# A minibinder at the helical face of a bacterial TIR domain

The target was a bacterial TIR domain-containing protein. Its binding site was a largely helical surface, with nonpolar side chains interspersed among polar groups.

Target sequence: MIESYRIFFSHGGEDTYIVTNFLQPRIEATGAFVFVDDGQIEYGDDFQGRILEELRGCKELLVLLTMSSLNRPWVFAEIGAALIQNKRIVAIRYGPTESQLQELGILSLLGTTRLLRMEDFDVYLGQLGSRI

Starting minibinder, 67 residues: MTEEQRRRHAEVLAGLREIIEIWFRRDPDRGEVLAAALETYLAAAQELDPGFRSRLKALIKKYRRSA

Predicted complex (target, then binder):
């Protein structure tokens, strides 16, 4: 019937509680399908194929940038892959300063991608609703 | 590939080079995880410019040898 608006949601392992209990349900309430990757999967696991399929098929990469996710290199690879595939990218900053993001090279990688704050999450949901 | 696409790819490559360098210097084991993930995503990217793929592989190889 309707092709789902698929979101690849990249976050750090220590962020699972806030993602699972507060963010993901509200995103799914818009009607979007959310694939969640918390970065706990080691390279070479059989789940790697699933991650590649979801990233290739998504309409949007949503990345939660926290001190936890910035400490996981897999998150940067997912951002890079989404950029290469010309996917829409939305980054939500929660914790790290822009200076810290710059020091890790993430701002250079994101370029002109809009960086939202966690308190702007309702704005994100409204914008997402208009994209579906 | 258009000039706009080439310019965009160059910007992405520059950002990836910086991140790869940072991770391999701070923690080579985690740098290796990043490199492996990028190689995996390179294999999955179906319309990736051959020049970009080659340059990224060269960057990864450069830093892996220094680990």

All structures were computed, and each outcome came from comparing predicted interfaces rather than from measurement.

Initially, the binder's first helix ran from target Leu83 past Leu109 and Phe76 to Leu70, while its second lay against target Pro73, Trp74, Ala77 and Leu52. Each variant was made from the best design so far, called the parent sequence.

## Isoleucine 19 to tyrosine

With isoleucine 19 changed to tyrosine, the binder was predicted to bind less tightly. In the first helix, Ile19 had rested against target Phe76, Gly105 and Leu109. The variant could not be placed reliably, so crowding by the larger ring remained only a possible explanation.

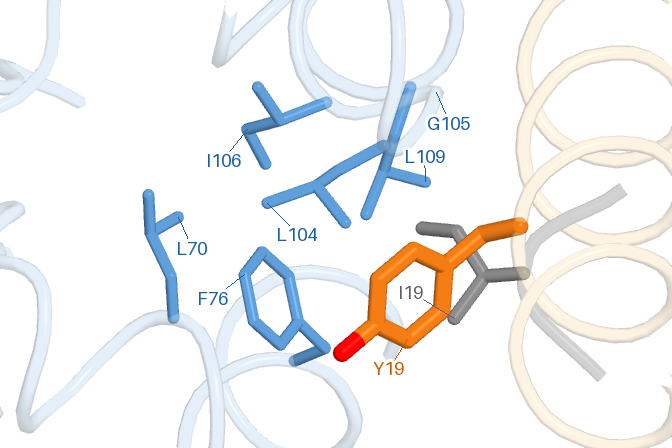
Isoleucine 19 (old side chain, gray) to tyrosine (new, orange), with target Phe76, Gly105 and Leu109 (blue). These views use one predicted model apiece and draw its polar contacts as dashes; the discussion ignores those that don't recur across predictions.

## Tryptophan 23 to tyrosine and valine 33 to glutamate

The predicted consequence of tryptophan 23 to tyrosine with valine 33 to glutamate was greatly strengthened binding. Binder Trp23 had spread over target Leu70, Asn71, Pro73 and Phe76. Tyrosine retained Leu70 and Phe76 and added a hydrogen bond to the Leu70 backbone. In the second helix, glutamate met target Pro73 as valine had.

Elsewhere, binder His9 and Val12 reached target Ile84 and Gly80, respectively. The new hydrogen bond plausibly helped, but neither substitution was tested alone. Both were carried forward.

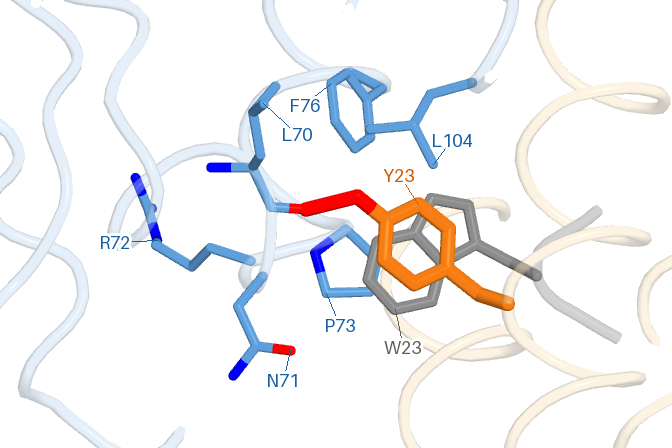
Tryptophan 23 to tyrosine, beside target Leu70, Pro73 and Phe76.

## Leucine 48 to valine

The leucine 48 to valine variant was modelled to be about as good a binder as the parent sequence, which was retained. Neither side chain at this loop position made a lasting target contact, so shortening it apparently cost little.

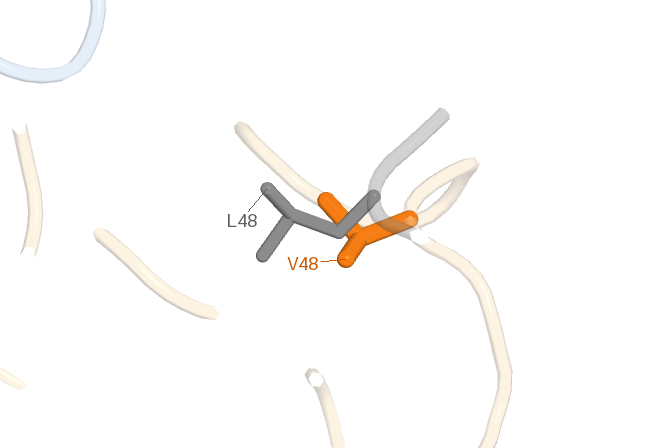
Leucine 48 to valine, with no target residue near enough to draw.

## Tyrosine 41 to phenylalanine and leucine 48 to valine

With tyrosine 41 changed to phenylalanine and leucine 48 to valine, the binder was expected to bind more tightly. Either ring at position 41, in the second helix, lay against target Ala77, Gly80, Ala81 and Ile84. Binder Val48 only grazed target Ile84.

Because the valine alone had been neutral, the gain probably came from phenylalanine, which covered this nonpolar patch without bringing a hydroxyl group into it. Both substitutions entered the parent sequence.

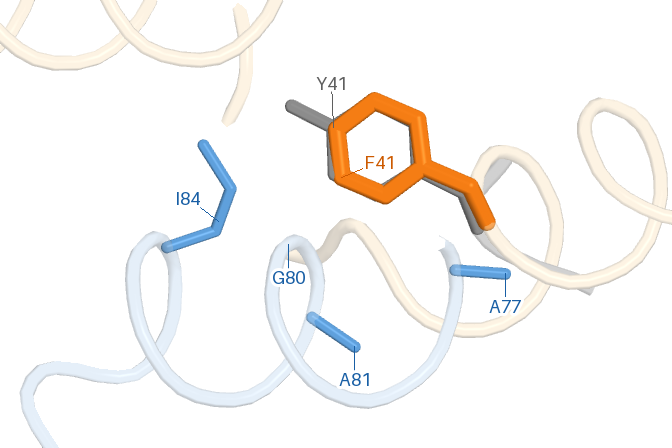
Tyrosine 41 to phenylalanine, with target Ala77, Gly80, Ala81 and Ile84.

## Valine 12 to glutamate and phenylalanine 41 to leucine

Changing valine 12 to glutamate and phenylalanine 41 to leucine greatly weakened predicted binding. In the first helix, Val12 had touched target Gly80, Leu83 and Ile84. Glutamate kept only Leu83, while forming a salt bridge to target Arg114. Leucine retained only target Gly80 from the ring's patch. The charge pair apparently could not repay the lost packing, and neither substitution was kept.

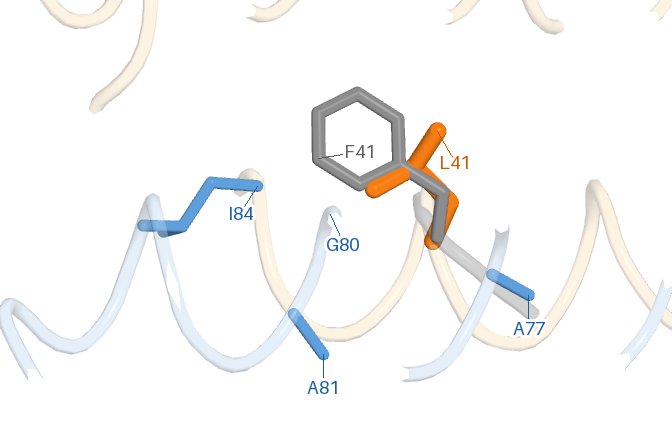
Phenylalanine 41 to leucine, near target Ala77, Gly80, Ala81 and Ile84.

## Alanine 44 to leucine

The alanine 44 to leucine variant was predicted to be a better binder than the parent sequence. At the end of the second helix, alanine had reached only target Ala81. Leucine also met target Ile51, Leu52, Leu55 and Glu78, and its backbone formed a hydrogen bond to target Gln85. The longer side chain appeared to fill a space between target helices that a methyl group had left open. It was carried forward.

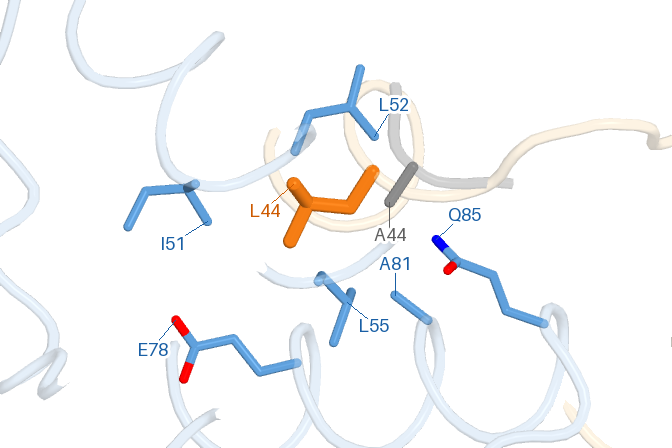
Alanine 44 to leucine, among target Ile51, Leu52, Leu55 and Ala81.

## Isoleucine 19 to glutamine

With isoleucine 19 changed to glutamine, the modelled binder held the target less tightly. Isoleucine had contacted target Phe76, Gly105, Ile106 and Leu109. Glutamine kept Phe76 and hydrogen-bonded to the backbone of target Leu104, apparently a poor exchange for broad nonpolar packing. Isoleucine stayed.

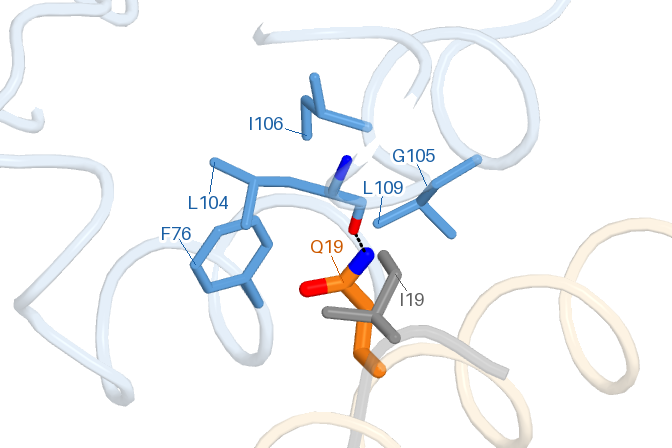
Isoleucine 19 to glutamine, with target Phe76, Leu104 and Leu109.

## Valine 12 to tryptophan and glutamine 46 to methionine

The computed consequence of valine 12 to tryptophan with glutamine 46 to methionine was much weaker binding. Tryptophan retained target Leu83 and Ile84 but lost Gly80, perhaps being too bulky to sit as closely as valine. In the binder's loop, methionine gave up glutamine's contact with target Leu52. Either change could have been responsible, and both were discarded.

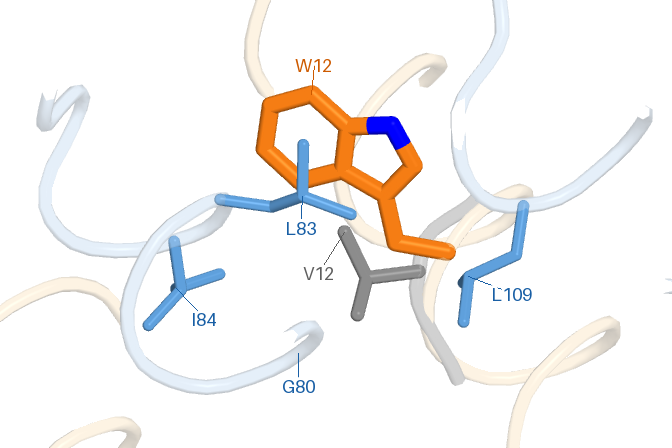
Valine 12 to tryptophan, beside target Gly80, Leu83 and Ile84.

## Isoleucine 20 to tyrosine and threonine 40 to phenylalanine

The variant combining isoleucine 20 to tyrosine with threonine 40 to phenylalanine was predicted to bind about as well as the parent sequence. Binder Ile20 had lacked a consistent partner, whereas tyrosine touched target Pro73 and hydrogen-bonded to its backbone. Binder Thr40 had met target Trp74 and Ala77; phenylalanine met Gln48, Ile51 and Trp74.

Binder Leu16 and Gln46 meanwhile lost target Leu109 and Leu52, respectively, possibly offsetting these gains. The parent sequence was unchanged.

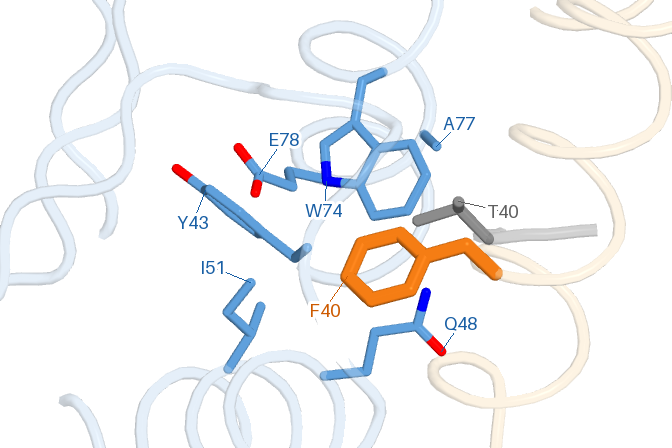
Threonine 40 to phenylalanine, near target Gln48, Ile51 and Trp74.

## Glycine 15 to alanine and leucine 16 to phenylalanine

With glycine 15 changed to alanine and leucine 16 to phenylalanine, the binder was expected to bind less tightly. Alanine rested on target Leu109, which glycine had only brushed. Phenylalanine kept leucine's contacts with target Phe76 and Leu109 and added Ala77 and Gly80. These added first-helix contacts did not explain the decline, and the pair was dropped.

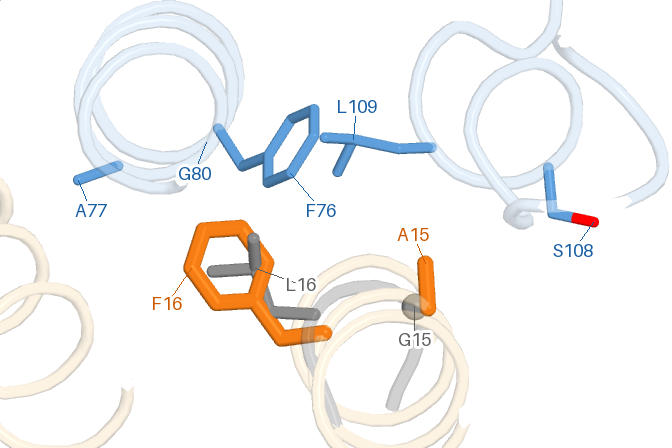
Leucine 16 to phenylalanine and glycine 15 to alanine, with target Phe76 and Leu109.

## Threonine 40 to valine

Changing threonine 40 to valine weakened predicted binding. Both side chains lay against target Trp74 and Ala77, so the contacts offered no explanation. Valine has a similar shape but lacks the hydroxyl, which may have served threonine here. Threonine was retained.

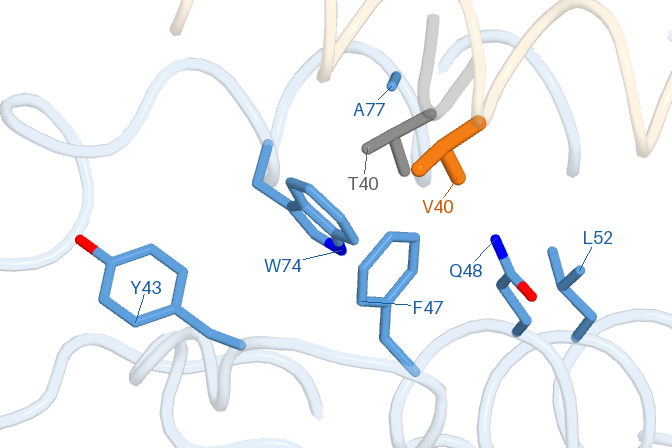
Threonine 40 to valine, beside target Trp74 and Ala77.

## Phenylalanine 41 to tryptophan

The phenylalanine 41 to tryptophan variant was computed to be a far worse binder than the parent sequence. Tryptophan kept target Ala77, Gly80 and Ala81 but lost Ile84. Nearby, binder Thr40 lost target Ala77, and binder Leu44 lost its hydrogen bond to target Gln85. The larger ring probably disturbed the seating of the second helix, and it was not kept.

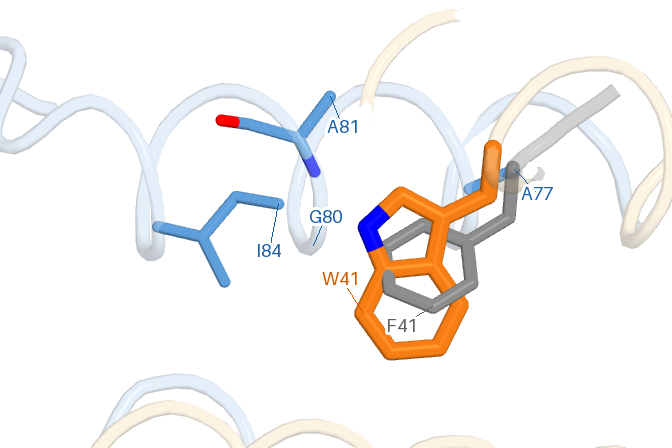
Phenylalanine 41 to tryptophan, with target Ala77, Gly80, Ala81 and Ile84.

## Isoleucine 22 to methionine

With isoleucine 22 changed to methionine, the binder was predicted to bind far less tightly. Both residues reached target Leu104 from the first helix. Methionine's flexibility may have carried a cost, but the unchanged contact left so large a loss unexplained. Isoleucine remained.

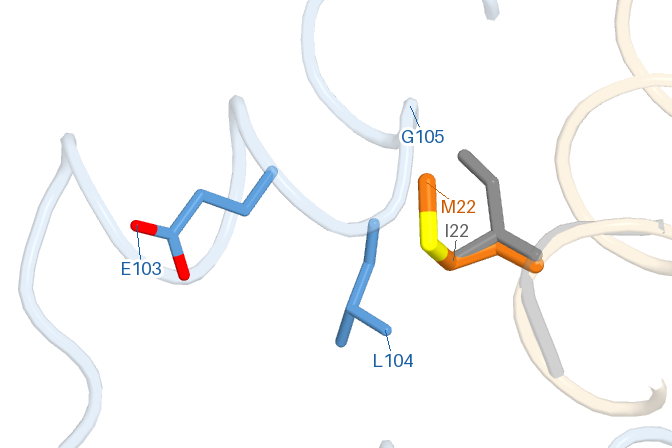
Isoleucine 22 to methionine, near target Glu103, Leu104 and Gly105.

## Isoleucine 20 to leucine and tyrosine 23 to glutamine

The modelled consequence of isoleucine 20 to leucine with tyrosine 23 to glutamine was essentially preserved binding. Glutamine lost the ring's packing against target Leu70, Phe76 and Leu104 but maintained the hydrogen bond to the Leu70 backbone. Leucine gained a contact with target Pro73, which may have compensated. The pair was not adopted.

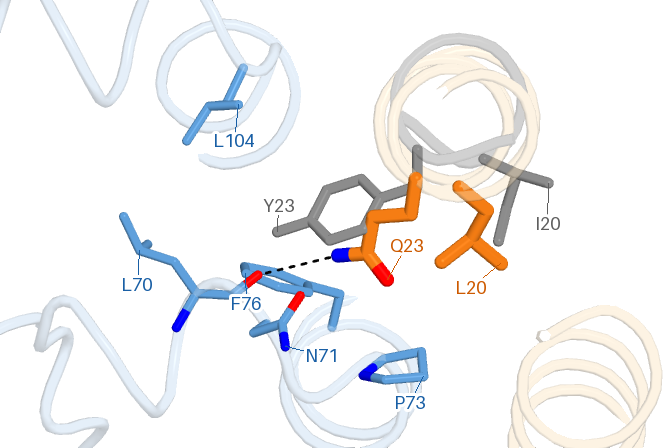
Tyrosine 23 to glutamine and isoleucine 20 to leucine, with target Leu70, Pro73 and Phe76.

## Valine 12 to alanine and phenylalanine 41 to leucine

The variant combining valine 12 to alanine with phenylalanine 41 to leucine was predicted to be a worse binder than the parent sequence. Alanine retained only target Leu83, and leucine only target Gly80 and Ala81. Neither smaller side chain reached target Ile84, suggesting an underfilled interface, though their effects were not separated. Both were discarded.

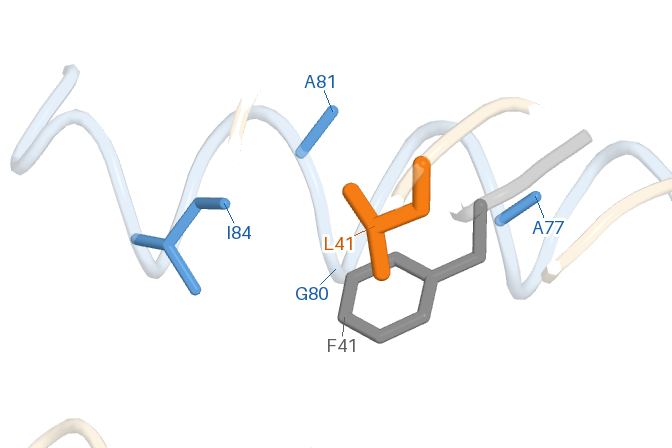
Phenylalanine 41 to leucine, beside target Ala77, Gly80, Ala81 and Ile84.

## Tyrosine 23 to leucine and leucine 34 to isoleucine

With tyrosine 23 changed to leucine and leucine 34 to isoleucine, the binder was expected to bind about as tightly. Binder Leu23 lacked the hydrogen bond to target Leu70 but lay against Pro73 and Phe76, while position 34 still touched target Pro73. Binder Ile19 also gained target Leu104, so rearranged packing may have replaced the bond. The parent sequence stood.

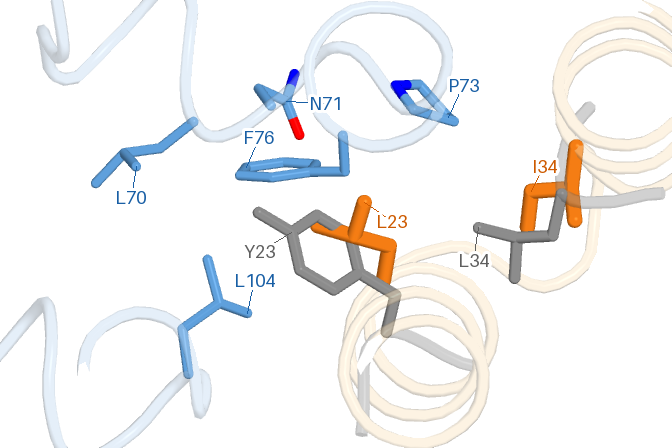
Tyrosine 23 to leucine and leucine 34 to isoleucine, near target Leu70, Pro73 and Phe76.

## Valine 12 to lysine and glutamate 18 to glutamine

Changing valine 12 to lysine and glutamate 18 to glutamine greatly weakened computed binding. Binder Val12 had occupied the nonpolar patch around target Leu83, whereas binder Glu18 had only skimmed target Ser108. A charge on that patch was a plausible cause, but no dependable bound structure emerged to support this. Neither substitution was kept.

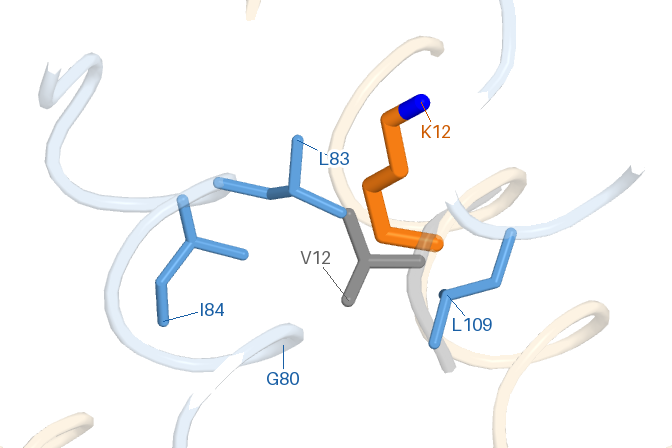
Valine 12 to lysine, with target Gly80, Leu83 and Ile84.

## Leucine 34 to isoleucine

The leucine 34 to isoleucine variant was modelled to be a worse binder than the parent sequence. This second-helix position lost its contact with target Pro73, perhaps because branching nearer the backbone shortened its reach. The same substitution had kept that contact alongside binder Leu23, suggesting that its fit depended on its neighbours. Leucine stayed.

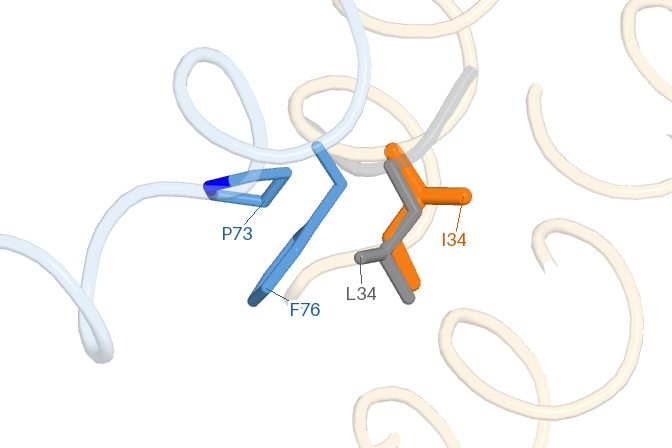
Leucine 34 to isoleucine, beside target Pro73 and Phe76.

## Threonine 40 to arginine

With threonine 40 changed to arginine, the binder was predicted to bind about as tightly. Arginine retained target Trp74 and Ala77, added Ile51, and formed salt bridges with target Asp37 and Glu78. The cost of ordering and desolvating a long, charged side chain may have cancelled those gains. It was not carried forward.

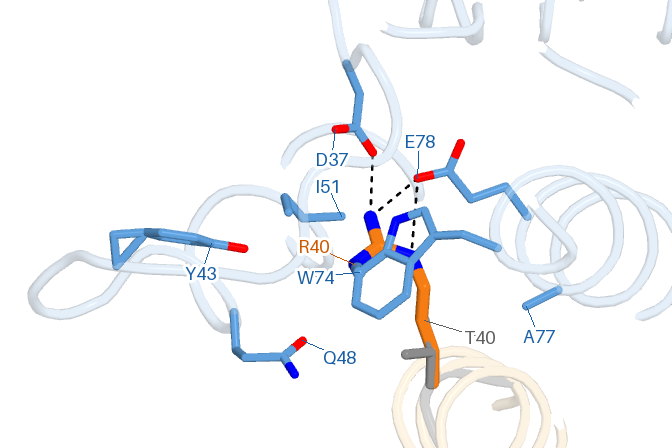
Threonine 40 to arginine, among target Asp37, Trp74 and Glu78.

## What the target asked of a binder

The best design combined tryptophan 23 to tyrosine, valine 33 to glutamate, tyrosine 41 to phenylalanine, alanine 44 to leucine and leucine 48 to valine. Its interface was confidently modelled, and its predicted binding far surpassed that of the starting design.

Final sequence: MTEEQRRRHAEVLAGLREIIEIYFRRDPDRGEELAAALETFLALAQEVDPGFRSRLKALIKKYRRSA

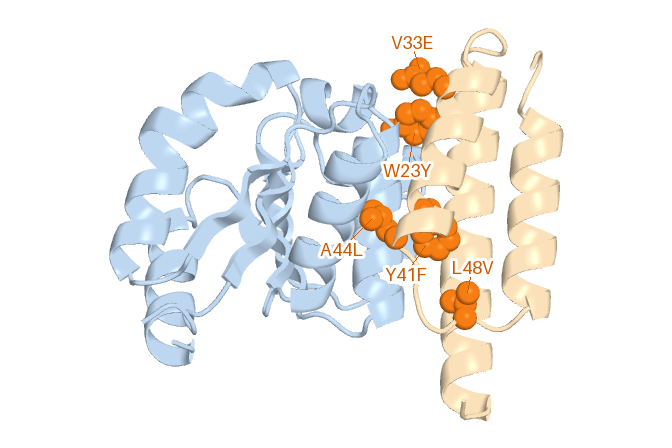
The final complex, with the target pale blue, the binder pale orange and side chains differing from the start as orange spheres.

The predictions favored closely fitted nonpolar side chains. On the binder's second helix, Phe41 covered the patch around target Gly80, outperforming tyrosine and tryptophan, and Leu44 reached toward target Ile51, Leu52 and Leu55. On the first helix, they favored Ile19 against target Phe76 and Leu109, Ile22 against target Leu104 and, on evidence from paired substitutions only, a compact Val12.

Binder position 23 suited a tyrosine bonded to the backbone of target Leu70, although glutamine and leucine were tolerated with accompanying changes. Binder position 40 accepted threonine or arginine, but valine fared worse. The predictions argued against polar replacements at binder position 19, isoleucine alone at 34, and variants that put charge at 12 or markedly changed the size of 12 or 41. Extra contacts, even salt bridges, did not reliably improve predicted binding.